Single changes to a nanobody directed at a Microbacterium RelE/ParE family toxin

The site on this type II toxin-antitoxin system toxin posed a problem of mixed chemistry. Its largely helical surface placed leucine, isoleucine, valine and alanine side chains close to aspartates and a glutamate. A binder had to shield the nonpolar groups from water while leaving the carboxylates either solvated or paired with suitable partners. The structures and binding effects described here all came from a structure prediction model and are presumably reasonable estimates, but none was measured.

Target sequence: MTKKWVRTRTTAETELQSAIAYYLDEGAADAALGLVDEFEAALDAIGSHPTIGSPRLEIELGIPGVRVFALRTYPYVIIYFDTPEFVDVRHVLHSSRDIPNRLAD

Starting binder, a nanobody (VHH) of 117 residues: QVQLQESGGGLVQPGGSLRLSCAASGSNIGLKNVGWYRQAPGKQREPVAISLPGYPSTYAEPVKGRFTISRDNAQNKVYLQMNSLKPEDTAVYYCWLRQRGSPEISWGQGTQVTVSS

Predicted complex (target, then binder):
Amino acid sequence: MTKKWVRTRTTAETELQSAIAYYLDEGAADAALGLVDEFEAALDAIGSHPTIGSPRLEIELGIPGVRVFALRTYPYVIIYFDTPEFVDVRHVLHSSRDIPNRLAD
Amino acid sequence: QVQLQESGGGLVQPGGSLRLSCAASGSNIGLKNVGWYRQAPGKQREPVAISLPGYPSTYAEPVKGRFTISRDNAQNKVYLQMNSLKPEDTAVYYCWLRQRGSPEISWGQGTQVTVSS
Repeated sequence: MTKKWVRTRTTAETELQSAIAYYLDEGAADAALGLVDEFEAALDAIGSHPTIGSPRLEIELGIPGVRVFALRTYPYVIIYFDTPEFVDVRHVLHSSRDIPNRLAD
Repeated sequence: QVQLQESGGGLVQPGGSLRLSCAASGSNIGLKNVGWYRQAPGKQREPVAISLPGYPSTYAEPVKGRFTISRDNAQNKVYLQMNSLKPEDTAVYYCWLRQRGSPEISWGQGTQVTVSS
């Protein structure tokens, strides 16, 4: 498979910046740095294998094409869509129980 | 080895401004993560600002809107512009540098900032 272009929506960028700021305010700049390292590695993995993320929210919510990739070290997930031409990263959210509500709109 | 030297600290009145400088040697800062920490007497060291190449700078809440981190890659320096200084900003300020993806952080020696009338 060829590597797909990965597009990060402004909403996802803002959510990532909020996560970075959260760790800074907790006194954990090393966690903020590690979060970004894992996020970048995750986008690279998704671009190489767009089906790597879980399709369970597509089943639960009936939203075609939505996939969820959970970071390993940090309690954040990447919400993205695998489209024919590119990967569309829409959200970077804490692994809270609000994820279905955020996507049901 | 990477060496970091801060300068520009001093005594300033509340509401004043200072610009801290961090000169790096033994490593190029261009694609590296850089930032500032501070430690006030009796407190834990806390982050102030970080600059990650390709991302907007991020600031701790107490300094948002007052402090600005910046770089001069040609001079291999990192700066912290500190405006509207408050007594709560009194601390030793440290710059740091980190290769992306590495667990190792290089620290400077620190520069004292004192905000007092």

Residues were numbered sequentially along each chain, not by an antibody scheme. In the starting model, the binder's framework residues Tyr37 and Pro47 lay against target Ala29, with Pro47 also reaching Leu24 and Gly27. The binder's CDR2 covered a stretch of the target that included Gln17, Ile20, Leu24 and Val36, while CDR1 and CDR3 met at Leu33, and CDR3 extended to Asp37 and Glu40. Each mutant carried one change and was compared with the parent sequence, meaning the best design up to that point.

(1) For the Y59R mutant, predicted affinity for the target fell relative to the parent sequence. Binder Tyr59, in CDR2, had only grazed target Leu24, and arginine did the same. The change thus introduced a charge without finding it a partner. These marginal contacts did not explain the loss, although the aromatic ring may have helped to support the neighbouring binder structure. Tyr59 was retained.

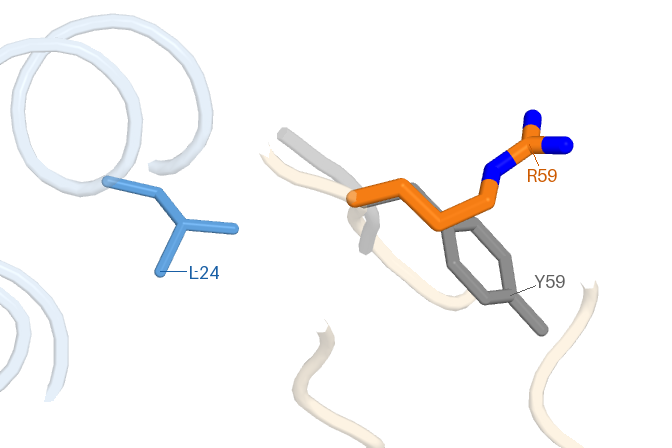
The Y59R change beside target Leu24, with the old side chain in gray, the new one in orange and the target's residues in blue. These views use one predicted model apiece and draw its polar contacts as dashes; the discussion ignores those that don't recur across predictions.

(2) The interaction made by the R98K mutant was computed to lose strength against the parent sequence. Binder Arg98, in CDR3, rested against target Leu33 and formed a salt bridge with Asp37, and lysine preserved both contacts. Charge alone therefore did not appear to account for the contribution of arginine. Its flat guanidinium group can offer a carboxylate several hydrogen-bond donors and also lie against a nonpolar surface, which may have suited this spot better than a compact amine. The change was discarded.

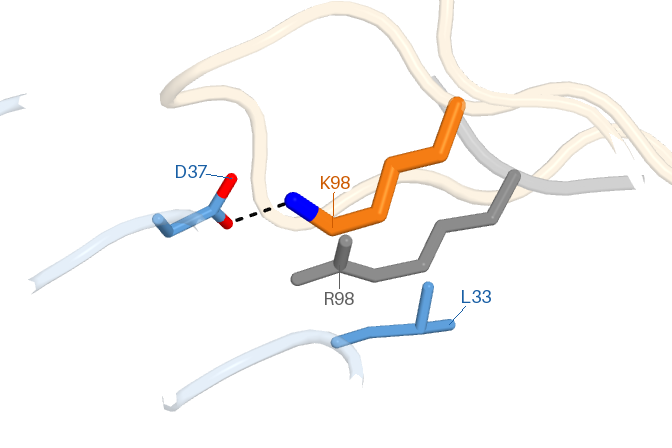
The R98K change with target Leu33 and Asp37.

(3) Following R98L, the modelled affinity of the binder decreased sharply, with the parent sequence as reference. The model could no longer place the binder reliably, so no new contacts could be assigned. Leucine might in principle have matched target Leu33, but it could not replace the salt bridge from binder Arg98 to Asp37. Leaving that carboxylate without its partner was a plausible cause of the loss, and Arg98 stayed.

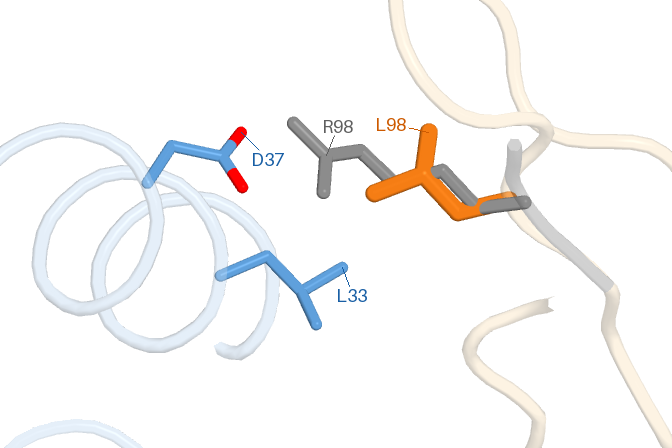
The R98L mutant laid onto the pose of the parent sequence, with target Leu33 and Asp37.

(4) In the R100K mutant, the binder's predicted hold on the target was stronger. Binder Arg100, in CDR3, had formed a salt bridge with target Glu40, and lysine formed one as well. The contacts did not reveal the source of the gain; the slimmer side chain and more concentrated charge of lysine may have fitted this carboxylate better. The same substitution had thus given opposite results at positions 98 and 100. R100K was carried forward into the parent sequence.

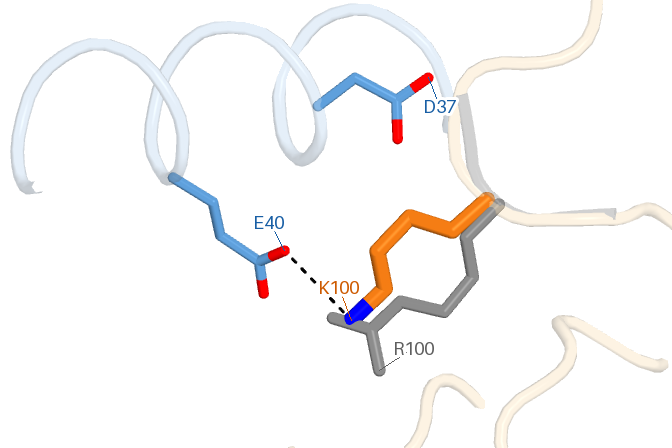
The R100K change with target Asp37 and Glu40.

(5) For the G101Y mutant, computed affinity stayed about level with that of the parent sequence. Binder Gly101, in CDR3, made a hydrogen bond to target Asp37 through its backbone. Tyrosine kept this bond and also leaned against Asp37. A main-chain interaction can survive a change of side chain, and an aromatic ring probably had little to gain from contact with a charged residue. With no clear advantage to the change, glycine was kept.

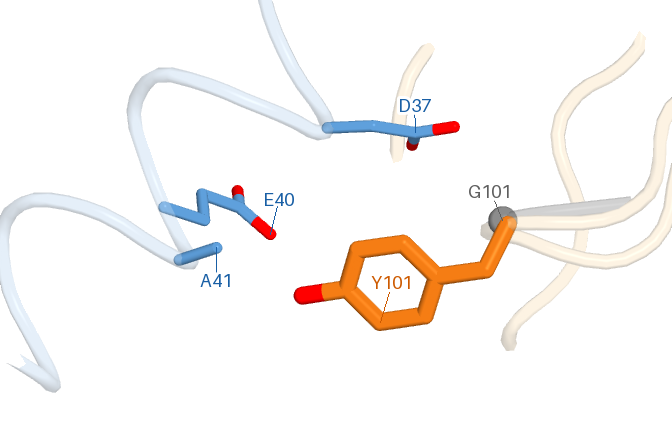
The G101Y change with target Asp37, Glu40 and Ala41.

(6) The modelled interaction of the N33I mutant lost much of its strength against the parent sequence. Binder Asn33, in CDR1, had sat against target Leu33, whereas the mutant gave no dependable bound arrangement. A nonpolar residue would ordinarily seem a good partner for leucine. Isoleucine, however, branches close to the backbone and lacks the hydrogen-bonding amide, so it may have crowded the interface or disturbed the binder's loop. Asn33 remained in place.

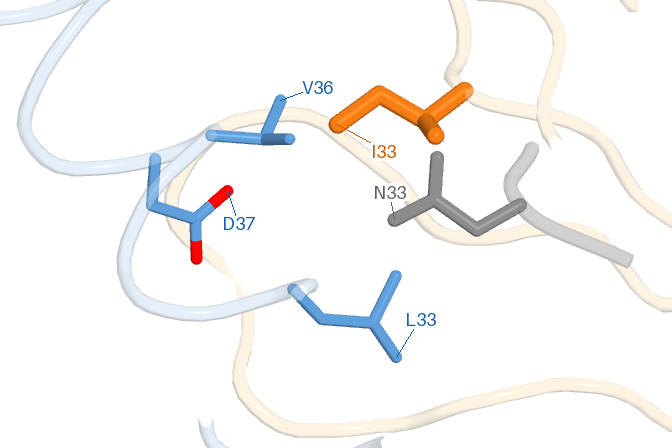
The N33I change with target Leu33, Val36 and Asp37.

(7) Relative to the parent sequence, the expected affinity of the binder decreased greatly after K100N. The salt bridge between binder Lys100 and target Glu40 gave way to a hydrogen bond from asparagine to the same residue. A short, neutral amide could therefore still reach the glutamate, but could not balance its charge. This suggested that the ionic character of the contact mattered, and Lys100 was retained.

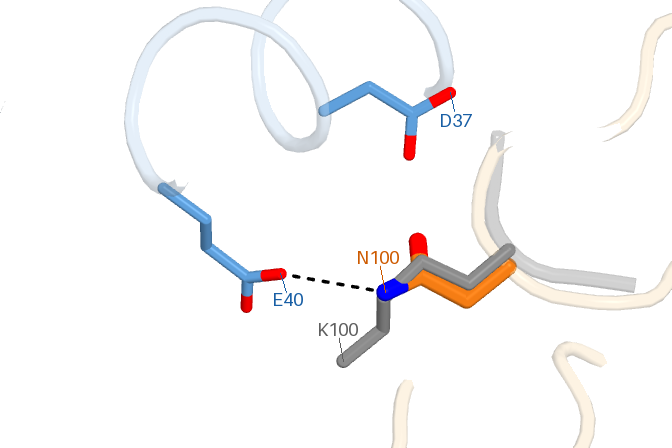
The K100N change with target Asp37 and Glu40.

(8) In the K100S mutant, the binder's hold on the target was predicted to be weaker. Serine gave up the salt bridge from Lys100 to target Glu40 and instead formed hydrogen bonds with both Asp37 and Glu40. The added bond to Asp37 may explain why serine fared less poorly than asparagine. Both neutral residues nevertheless fell short of lysine, consistent with a preference for positive charge beside these acidic groups. The parent sequence was left as it stood.

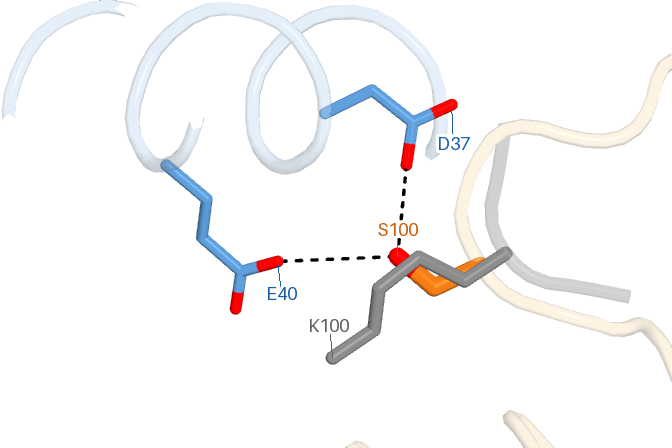
The K100S change with target Asp37 and Glu40.

(9) For the P56Y mutant, modelled affinity fell far below that of the parent sequence. Binder Pro56, in CDR2, lay against target Gln17, and tyrosine kept that contact, so the loss was not evident from the contacts. Proline restricts the backbone and may have held this loop in a shape suited to the target helix, a function that a bulky, more flexible tyrosine could not supply. The change was not adopted.

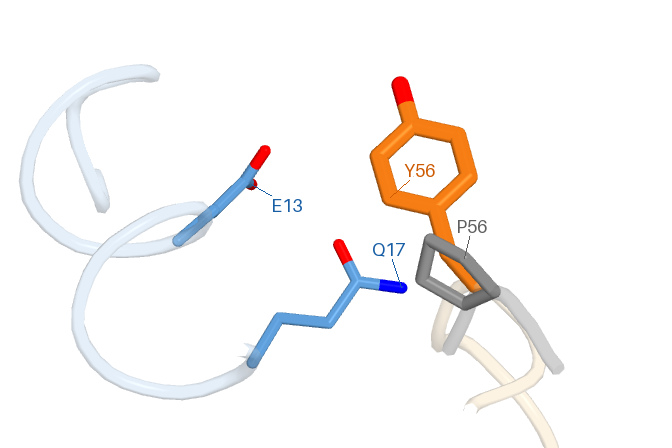
The P56Y change with target Glu13 and Gln17.

(10) The interaction made by the Y59K mutant was predicted to lose strength against the parent sequence. In the current parent model, binder Tyr59 brushed target Leu24 and Asp25, whereas lysine brushed only Leu24 and formed no salt bridge with the aspartate. Both basic replacements had now fared worse than tyrosine. Such slight contacts offered little explanation, leaving a structural role within the binder as one possibility. Tyr59 was again kept.

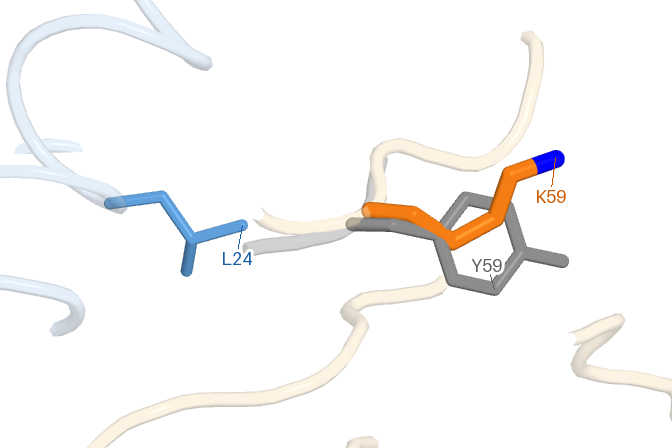
The Y59K change with target Leu24.

(11) The binder's computed affinity decreased steeply following R98E, taking the parent sequence as reference. As with leucine at this position, no trustworthy complex was obtained. Glutamate removed the cation that had paired with target Asp37 and, in the original arrangement, would have put a negative charge near it. Repulsion may have contributed, although the leucine result suggested that losing arginine was damaging enough. Arg98 was retained.

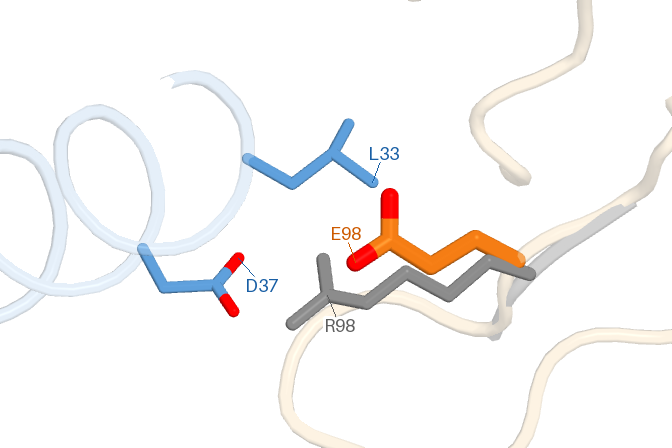
The R98E mutant laid onto the pose of the parent sequence, with target Leu33 and Asp37.

(12) In the Y55K mutant, the binder's expected hold on the target was much weaker. Binder Tyr55, in CDR2, had nestled against target Leu16, Val36 and Glu40 and formed a hydrogen bond with Glu40. With lysine, the position of the binder became uncertain. Although lysine could in principle pair with the glutamate, it lacked a broad ring to cover the leucine and valine. Tyrosine appeared to serve both the nonpolar and the polar parts of this patch, and it was kept.

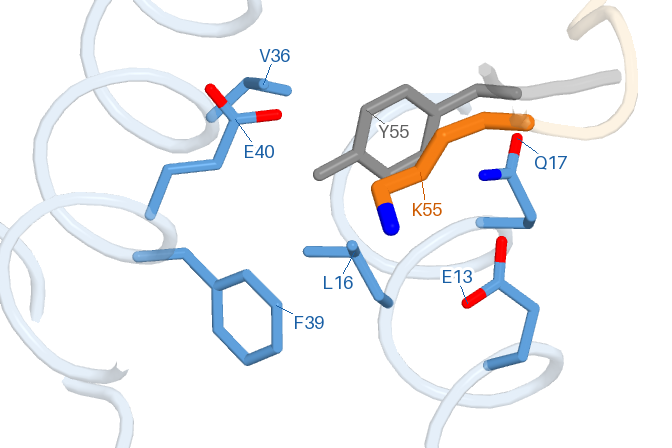
The Y55K change with surrounding target residues, including Leu16, Val36 and Glu40.

(13) For R98K, now made in the parent sequence containing Lys100, predicted affinity again fell. Binder Lys98 once more reproduced the contact of arginine with target Leu33 and its salt bridge with Asp37. The preference for arginine thus held with either basic residue at position 100, supporting the inference that the shape of the charged group mattered at position 98. The change was set aside.

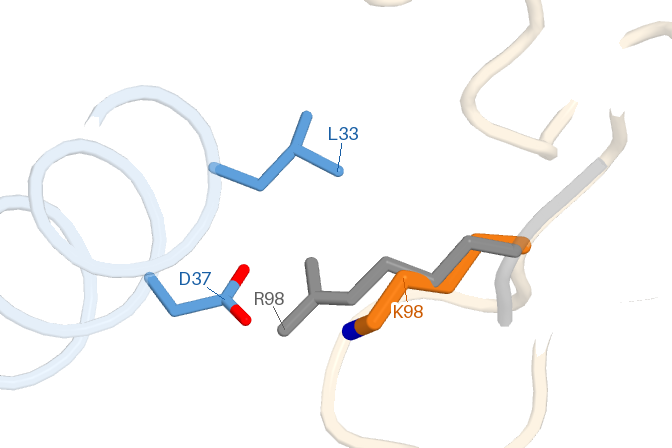
The R98K change in the Lys100 background, with target Leu33 and Asp37.

(14) The computed interaction of the I50F mutant lost a great deal of strength against the parent sequence. Binder Ile50, in CDR2, had made a nonpolar contact with target Leu24, and the mutant could not be positioned with confidence. Because phenylalanine is also hydrophobic, size and shape were the likelier cause. Its rigid ring may not have fitted the space that isoleucine occupied against the helix. Ile50 stayed.

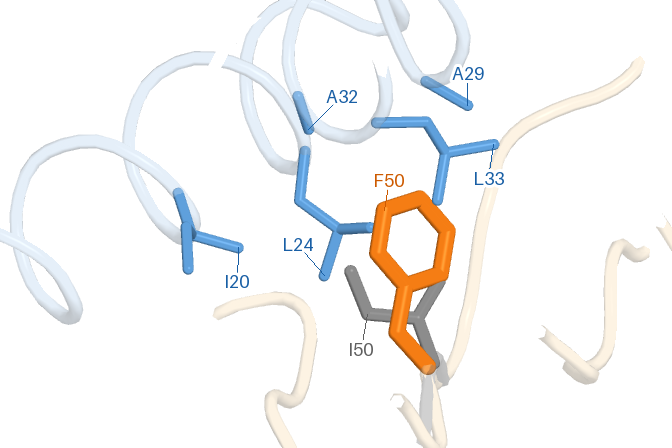
The I50F change with target Ile20, Leu24, Ala29, Ala32 and Leu33.

(15) Measured against the parent sequence in the model, predicted affinity decreased following P56L. Leucine maintained the contact of binder Pro56 with target Gln17 and added a backbone hydrogen bond to it. The extra bond did not yield a net gain, although the loss was smaller than with tyrosine. Both results fitted the idea that the compact, constrained proline helped to shape CDR2, and it was retained.

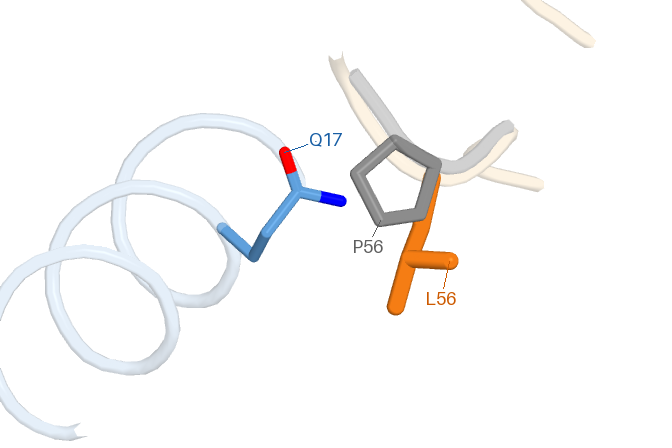
The P56L change with target Gln17.

(16) In the L52I mutant, the binder's modelled hold on the target was stronger. Binder Leu52, in CDR2, had touched target Val36, whereas isoleucine lay against both Val36 and Leu33. The two isomers have the same size and similar hydrophobicity, so the gain probably came from moving the branch point, which let the side chain cover more of the nonpolar face of the helix. L52I joined R100K in the parent sequence.

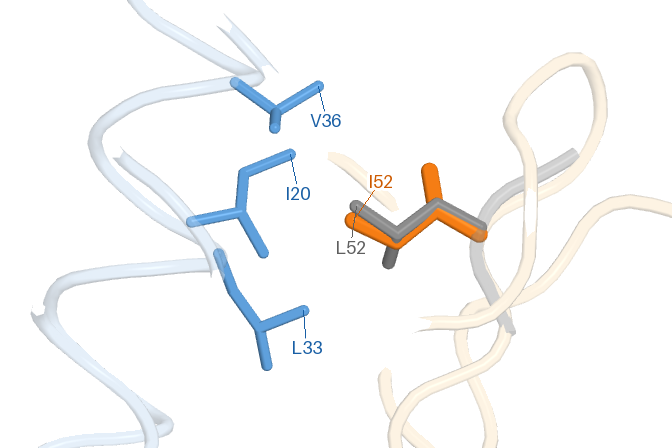
The L52I change with target Ile20, Leu33 and Val36.

(17) For the W96S mutant, predicted affinity for the target rose relative to the parent sequence. Binder Trp96, at the base of CDR3, had rested on target Leu33, while serine made no persistent contact with the target. The contacts therefore did not explain the improvement. Binder Asn33, Ile52 and Arg98 still covered Leu33, and removal of the large indole may have relieved crowding or allowed CDR3 to settle more favorably. The change was carried forward.

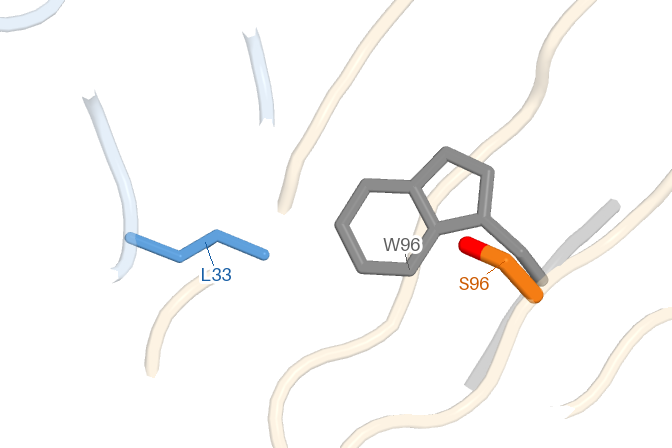
The W96S change with target Leu33.

The best design overall was L52I/W96S/R100K. It was predicted to bind far better than the starting nanobody, and its interface was modelled with confidence. Most starting contacts persisted, although position 96 no longer touched the target steadily and binder Thr58 had lost its hydrogen bond to target Gln17.

Final sequence: QVQLQESGGGLVQPGGSLRLSCAASGSNIGLKNVGWYRQAPGKQREPVAISIPGYPSTYAEPVKGRFTISRDNAQNKVYLQMNSLKPEDTAVYYCSLRQKGSPEISWGQGTQVTVSS

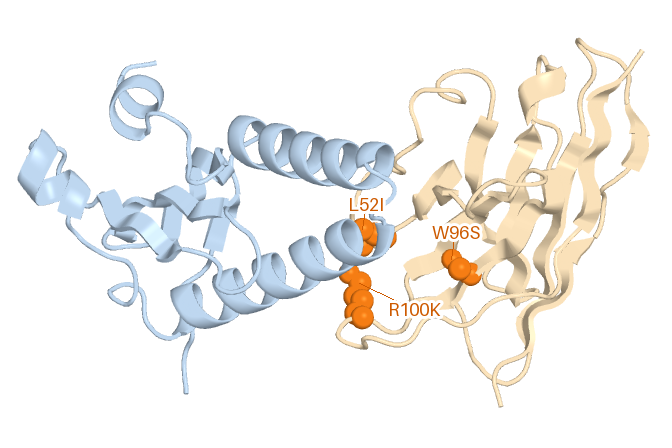
The whole final complex, with the target in pale blue, the binder in pale orange and the side chains changed by L52I/W96S/R100K as orange spheres.

Taken together, the predictions favored a binder that covered the target's nonpolar surface with closely fitted side chains and met Asp37 and Glu40 with positive charges. They favored arginine at binder position 98, against Leu33 and Asp37, and lysine at position 100, opposite Glu40. In CDR2, the preferred residues were isoleucine at 50 against Leu24, isoleucine at 52 across Leu33 and Val36, tyrosine at 55 spanning Leu16, Val36 and Glu40, and proline at 56 beside Gln17. Asparagine was preferred to isoleucine at 33, and serine to tryptophan at 96, while the backbone bond from position 101 to Asp37 tolerated either glycine or tyrosine. Binder Tyr37, Pro47, Thr58 and Glu61 also contributed contacts but were never varied, so the cost of placing Glu61 near the like charge of target Asp25 remained unknown.

The predictions argued against neutral residues at 98 or 100, an acidic residue at 98, basic replacements for Tyr55 or Tyr59, and bulkier residues in place of Ile50 or Pro56. An additional contact was not in itself a reliable sign of improvement. The models favored keeping both salt bridges and matching the shape of each nonpolar side chain to the space available.